Engineer: The target is the GlcG protein, and the binder is an 82-residue minibinder.

Target sequence: MSVMRETLTLSHSGAVQALVAAIAHAEKIGVPQCIFIVDVSGETITSIRMDGAKYLSMHTARAKARTAASSNAPTGTMSFEFGTAAGIASQGGVTHLPGGLPIRFGRRLAGAIGVGSGTGDQDFEVARAALAAIGADAV

Starting binder: SREEAIEYLEKAAEQGNEDAKEALKRIEEEEPEVIKHKMDITINGELRSYTAFIFTFEDESMIVVFIDENGELVLVIYVADF

Here is the predicted structure of the unmutated complex.
């Protein structure tokens, strides 16, 4: 067994392209957002609080991105009871709130995006626009 | 602000930027609506200022022209309708 493994991660250029596409889509639908794009370890590569977006969404969008990176899955799949307990136990590090998506290329995880301030559907819509713009796997 | 965005695109196209050339062609043919946004984004912990021109076409797809604080075109990105 090798002591080393390769990982895939977004460049900051790719993360900025995803972010700009998300911003443009949020503008189109008229819902200002907080948007975080993180690497595979959940560390922020790029982010924005759009004018008019809720301040607290800076915290929840980050948690959505980090949760999606950690789980390699969209956020929002936990039961209400488990997701609330996990959120409390992690002091906000884990969230079941919808709006986080993994960023994958060829089924390999490269990072994640988290979007907040809209409804769950609006948050996912913005996140999906970002994925499409950089050619990431559809989620 | 349409004219402003076109000037940035024309400058980049003259310098060989293929994305700027493609964007100009579509913008001139379809005459999309445009909005200008000043925005600050964080990249690797640093706050950086940009200007985005967002062109919206009749099919609701978009082209975003992204300009840095020095007035240089940084990227042109296509956003599909969803």
């Amino acid at each position: 067994m090798s002591v080393m493994r390769e990982t895939l991660t977004l460049s900051h250029s790719g993360a900025v392209q995803a972010l700009v596409a998300a911003i443009a889509h949020a503008e189109k639908i008229g819902v200002p957002q907080c948007i975080f794009i993180v690497d595979v370890s959940g560390e922020t590569i790029t982010s924005i609080r759009m004018d008019g977006a809720k301040y607290l969404s800076m915290h929840t969008a980050r948690a959505k991105a980090r949760t999606a990176a950690s789980s390699n899955a969209p956020t929002g799949t936990m039961s209400f009871e488990f997701g609330t307990a996990a959120g409390i136990a992690s002091q906000g590090g884990v969230t079941h709130l919808p709006g986080g998506l993994p960023i994958r290329f060829g089924r390999r995880l490269a990072g994640a995006i988290g979007v907040g301030s809209g409804t769950g559907d609006q948050d996912f819509e913005v996140a999906r626009a970002a994925l499409a713009a950089i050619g990431a796997d559809a989620v | 602000s349409r004219e402003e965005a076109i000037e940035y695109l024309e400058k980049a196209a003259e310098q060989g930027n293929e994305d700027a050339k493609e964007a100009l062609k579509r913008i001139e043919e379809e005459e999309p609506e445009v909005i200008k946004h000043k925005m600050d984004i964080t990249i690797n912990g640093e706050l950086r200022s940009y200007t985005a021109f967002i062109f919206t076409f009749e099919d609701e797809s978009m082209i975003v022209v992204f300009i840095d604080e020095n007035g240089e075109l940084v990227l042109v990105i296509y956003v599909a309708d969803f």

What does the site look like?

Analyst: It is mostly helical, running along the target from His12 to Lys28 and from Glu125 to Ile134, with a strand at Ile45 to Ile48. Alanines and other nonpolar residues lie among charged ones such as Glu27 and Lys28. None of these binders has been made or tested, so structures and outcomes alike are computed.

Engineer: Each variant puts one substitution into the best binder so far, the parent sequence. Tell me what Tyr78→Glu does to predicted affinity for the target.

Analyst: It raises it, so Glu78 enters the parent sequence. Both residues, on the binder's fourth strand, only graze target Ala133, so their own contacts don't explain the gain. The effect may be indirect, since binder Met39 now reaches target Ile48 and binder Leu75 reaches target Val20.

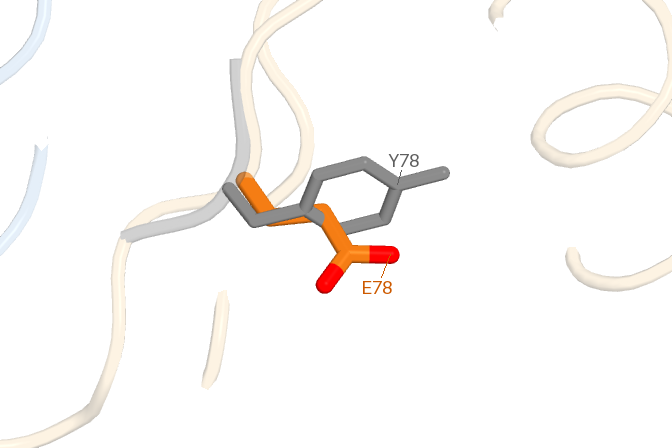
Tyr78→Glu, with the old side chain gray and the new one orange; target residues, blue in close-ups, are too distant to appear here. These views use one predicted model apiece and draw its polar contacts as dashes; the text counts only contacts that most of the models share.

Engineer: If Leu75→Ala were the only difference from the parent sequence, would binding remain the same?

Analyst: No, it is predicted to decrease, and Leu75 stays. From the fourth strand, leucine covers target Gln17 and Val20, whereas alanine reaches only Gln17. Other contacts rearrange, with binder Ile77 picking up target Val20, but that apparently doesn't replace the lost nonpolar surface.

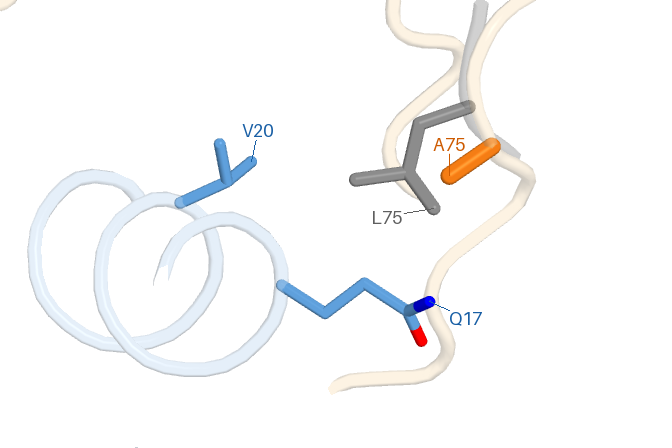
Leu75→Ala beside target Gln17 and Val20.

Engineer: I'm tempted to drop Ala80→Pro from the panel. Would that mean missing a better binder?

Analyst: Yes, it is predicted to bind better, and Pro80 is carried forward. Alanine in this binder loop has no lasting contact with the target, while proline rests against target Ala132 and Ala133. Its ring supplies nonpolar surface and restricts the backbone, which may hold the loop against the helix.

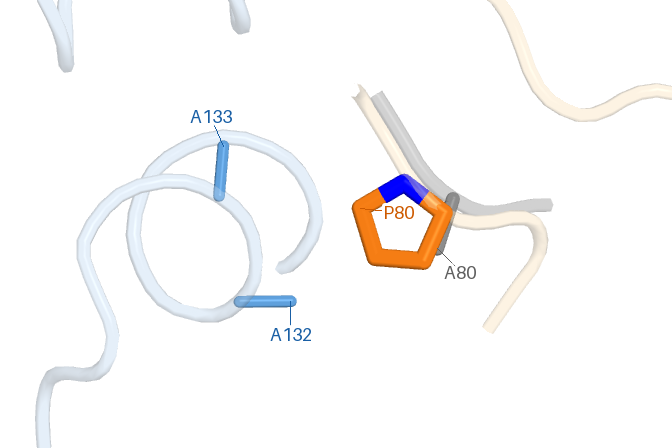
Ala80→Pro beside target Ala132 and Ala133.

Engineer: In which direction does Glu60→Gly push binding?

Analyst: Nowhere much in the prediction, so the parent sequence keeps Glu60. This third-strand position hydrogen-bonds to target Lys28 through the backbone, and the bond survives with glycine, which probably explains why the side chain is dispensable.

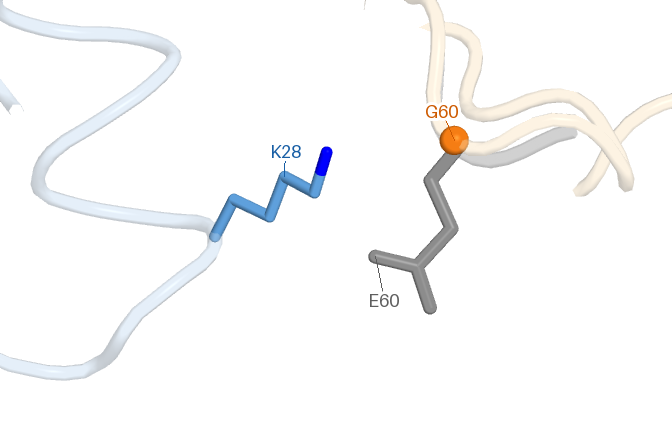
Glu60→Gly beside target Lys28.

Engineer: I'm worried His37→Ala might wreck binding. Should I be?

Analyst: Yes, binding is predicted to worsen sharply. His37, on the binder's first strand, lies against target Glu27 and hydrogen-bonds to it. Alanine does neither and merely brushes target Ile48, with the binder in a different pose. That suggests the histidine helps set the binder's position, and it is retained.

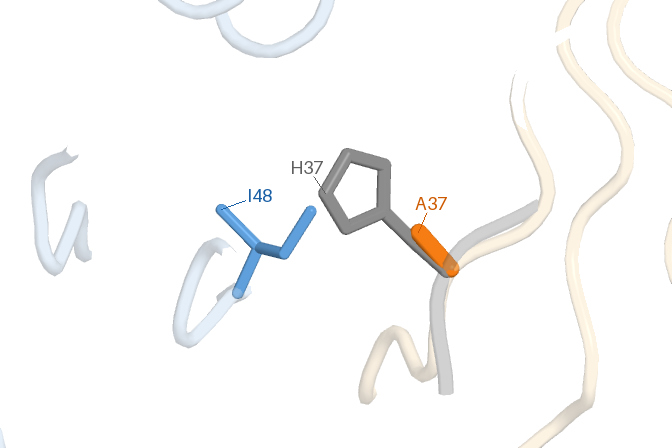
His37→Ala near target Ile48, with the old binder laid onto the new pose.

Engineer: Tell me what Ile54→Glu does to affinity.

Analyst: It lowers predicted affinity greatly, so Ile54 stays. On the second strand, isoleucine sits against target Ala24 and Glu27. Glutamate gives up that packing and brings a negative charge close to the same Glu27, so repulsion probably adds to the cost. Binder Met39 also loses target Ile48.

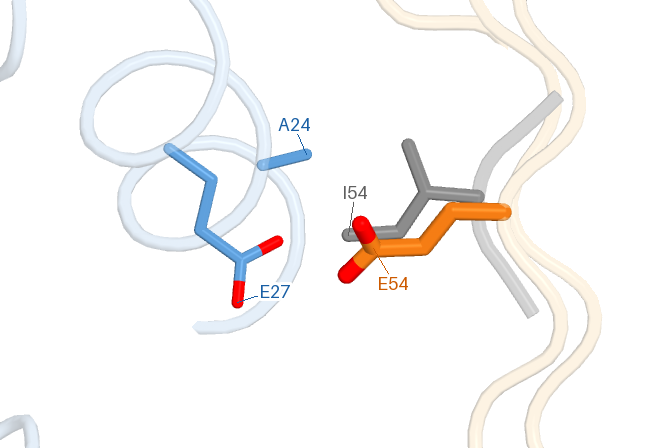
Ile54→Glu beside target Ala24 and Glu27.

Engineer: If Met62→Val were the only change, would binding remain the same?

Analyst: No, it is expected to fall steeply, and the substitution is set aside. Methionine stretches from the third strand across target Ala24, His25 and Lys28. The variant can't be placed reliably on the target, so there are no new contacts to inspect. Valine may simply be too short for that span.

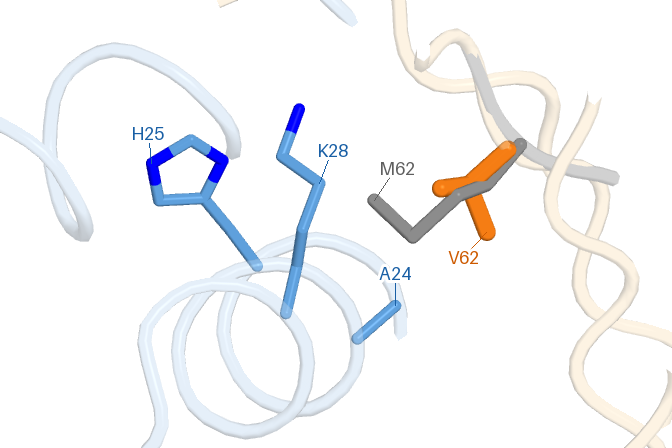
Met62→Val, with the variant laid onto the earlier design's pose beside target Ala24, His25 and Lys28.

Engineer: Would I miss a better binder by dropping Val79→Ser?

Analyst: No, drop it; predicted binding declines severely. Valine on the fourth strand meets target Ala21, and with serine no dependable pose emerges. A plausible reason is that a small polar side chain covers this nonpolar spot poorly, and burying a hydroxyl without a partner is costly.

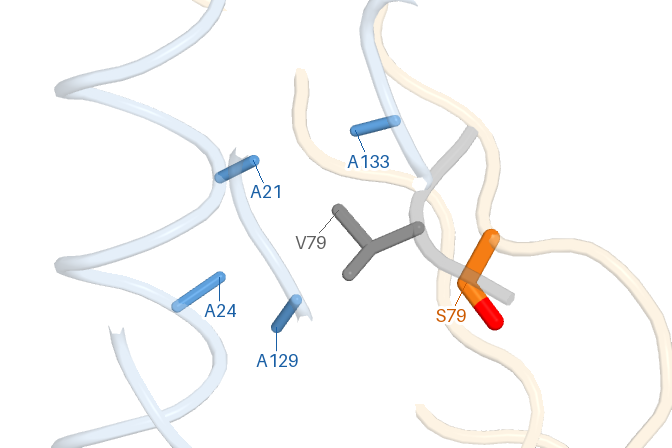
Val79→Ser, with the variant laid onto the earlier design's pose beside target Ala21, Ala24, Ala129 and Ala133.

Engineer: Which way does Asp40→Phe push binding?

Analyst: Far downward in the prediction, so Asp40 remains. The aspartate, on the first strand, only skims target Ile48. With phenylalanine the pose changes, and position 40 makes backbone hydrogen bonds to target Thr46 and Ser47, the partners of binder Thr42 in the starting design. The substitution may therefore favor a shifted, poorer pairing of the strands.

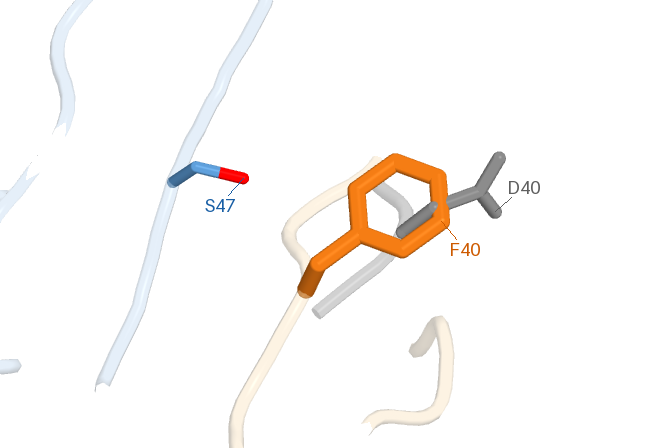
Asp40→Phe near target Ser47, with the old binder laid onto the new pose.

Engineer: Should I worry that Phe66→Leu might wreck binding?

Analyst: No, it is predicted to enhance it, and Leu66 joins the parent sequence. Both side chains contact target Val20 from the third strand. The difference shows at binder Met39, which gains that valine and leaves target Ile48. The smaller leucine perhaps lets its neighbors fit more closely around the helix.

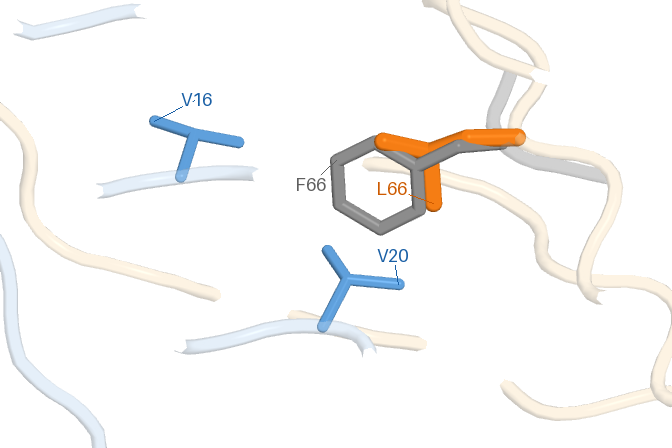
Phe66→Leu beside target Val16 and Val20.

Engineer: Tell me how Val79→Met affects affinity.

Analyst: It lowers computed affinity, so Val79 stays. Methionine still touches target Ala21, but binder Met62, Leu75 and Pro80 lose target His25, Val20 and Ala132, respectively. New contacts, including a salt bridge from binder Glu60 to target Lys28, don't make up for that. Taken with serine, this suggests the position needs something both nonpolar and compact.

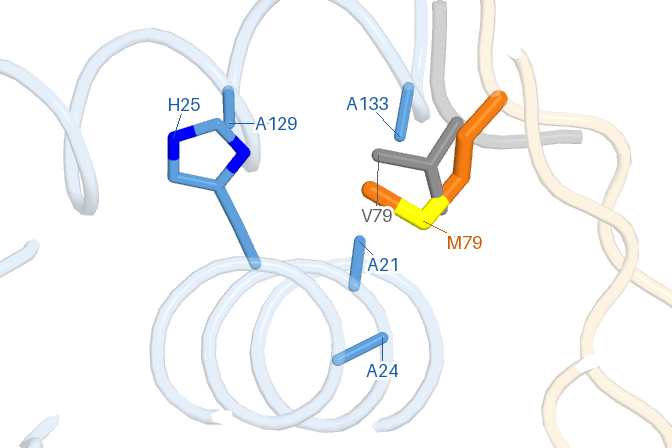
Val79→Met among target Ala21, Ala24, His25, Ala129 and Ala133.

Engineer: With Ile77→Tyr as the only difference, would binding be unchanged?

Analyst: No, modelled binding drops a long way, and Ile77 is kept. Tyrosine preserves this fourth-strand position's contacts with target Gln17 and Ala133, and even hydrogen-bonds to the latter's backbone. However, binder Met39 and Leu66 both lose target Val20, and binder Met62 loses target His25. The bulky ring may prop the surfaces apart, costing more than a hydrogen bond returns.

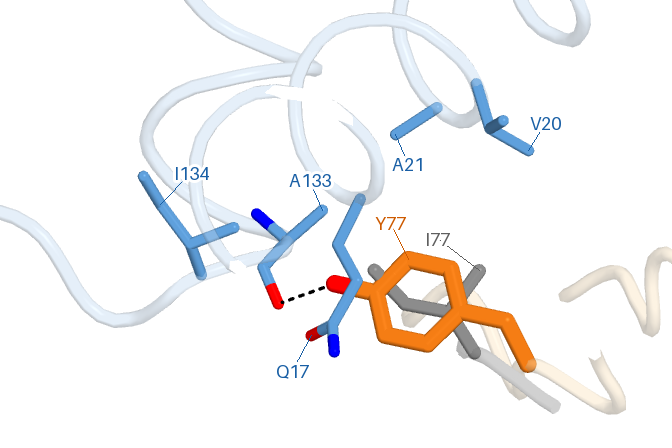
Ile77→Tyr among target Gln17, Val20, Ala21, Ala133 and Ile134.

Engineer: I'm tempted to leave out Pro80→Val. Would I be passing up a better binder?

Analyst: No, leave it out; binding is predicted to decline. Proline's contacts with target Ala132 and Ala133 disappear, and binder Met62 slips off target His25. Like alanine before it, valine finds no stable contact from this loop, so proline's shape seems to matter more than nonpolar character alone.

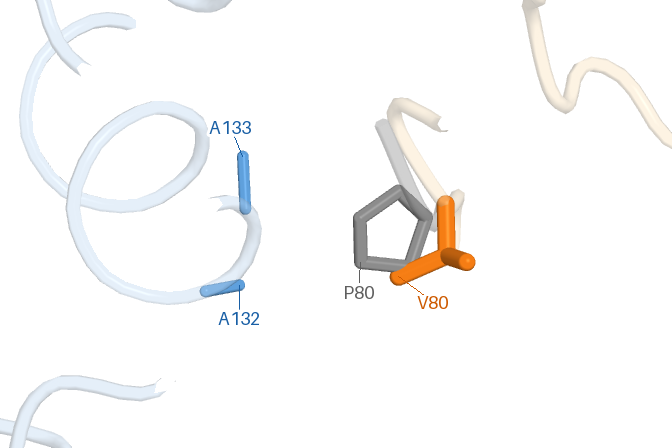
Pro80→Val beside target Ala132 and Ala133.

Engineer: In which direction does Met62→Val push binding now that the parent sequence carries Leu66?

Analyst: Downward again in the prediction, though less drastically, so Met62 stays. This time the variant can be placed. Valine scarcely reaches target Ala24 and Lys28 and misses His25, all of which methionine covers, and binder Pro80 loses target Ala133. That supports the idea that this position needs length.

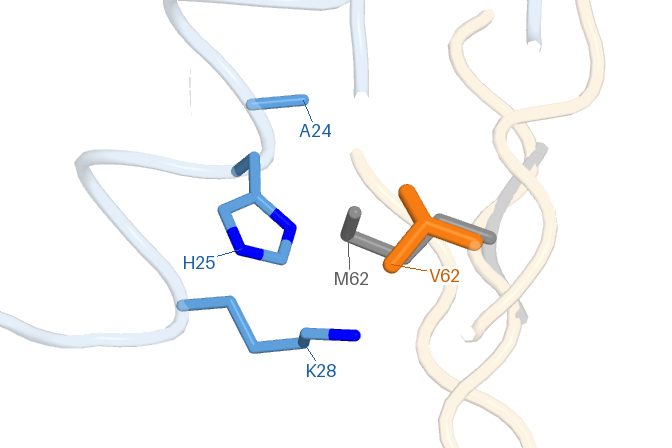
Met62→Val beside target Ala24, His25 and Lys28.

Engineer: I'm worried Glu60→Leu might spoil binding. Should I be?

Analyst: No, it seems to leave predicted binding alone, and the parent sequence is unchanged. The backbone hydrogen bond to target Lys28 persists, as it does with glycine. Such different residues faring alike suggests the side chain contributes little.

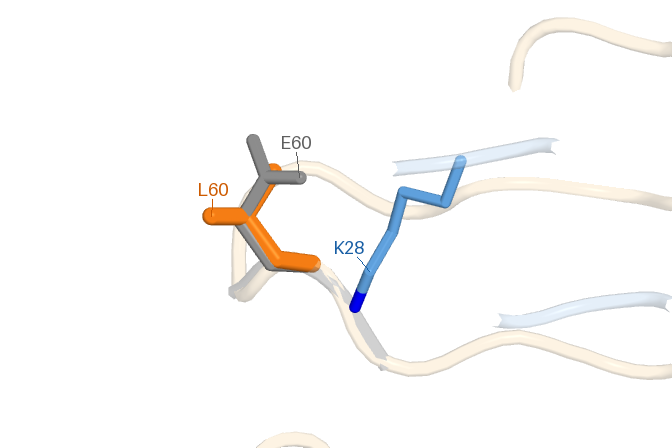
Glu60→Leu beside target Lys28.

Engineer: Tell me what Ile43→Leu does to affinity.

Analyst: It leaves predicted affinity about the same, so Ile43 stays. Both isomers contact target His12 and Val16 from the first strand. Leucine adds target Ile45, and binder Ile41 gains target Val16, but the extra contacts bring no clear benefit.

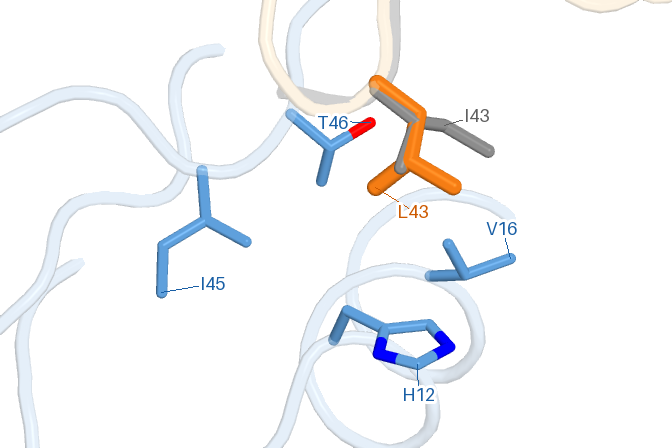
Ile43→Leu among target His12, Val16, Ile45 and Thr46.

Engineer: Which design comes out best overall?

Analyst: The one combining Tyr78→Glu, Ala80→Pro and Phe66→Leu. It is predicted to bind far better than the starting binder, and its interface is modelled with confidence.

Its sequence is: SREEAIEYLEKAAEQGNEDAKEALKRIEEEEPEVIKHKMDITINGELRSYTAFIFTFEDESMIVVLIDENGELVLVIEVPDF

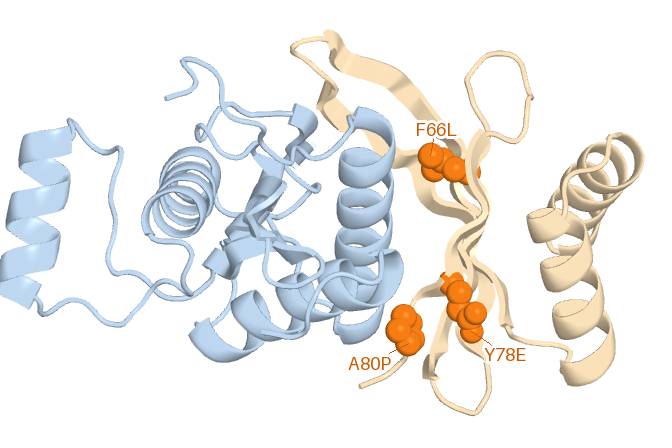
The whole final complex, with the target pale blue, the binder pale orange and the side chains that differ from the start as orange spheres.

Engineer: So what does this target want from a binder?

Analyst: The predictions favor a closely fitted, largely nonpolar sheet against the target's helices. Binder Met39, Val64, Leu66 and Leu75 surround target Val20, with leucine preferred over phenylalanine at 66 and over alanine at 75. They also favor isoleucine at binder positions 54 and 77, a compact valine at 79, a long methionine at 62 and proline in the loop at 80. Glutamate does better than tyrosine at 78, for unclear reasons.

Polar contacts appear to align that surface. Binder His37 hydrogen-bonds to target Glu27, while binder Thr42 and Asn44 pair through their backbones with the target strand. Binder Asp81 forms a salt bridge with target Lys28, though no variant probes it. Binder position 60 tolerates varied side chains, and 43 accepts isoleucine or leucine.

On the binder, the predictions argue against removing His37, putting a negative charge at 54 or phenylalanine at 40, shortening 62 or 75, and replacing Pro80. Opposite the target's alanines, they disfavor a polar side chain at 79 and extra bulk at either 77 or 79.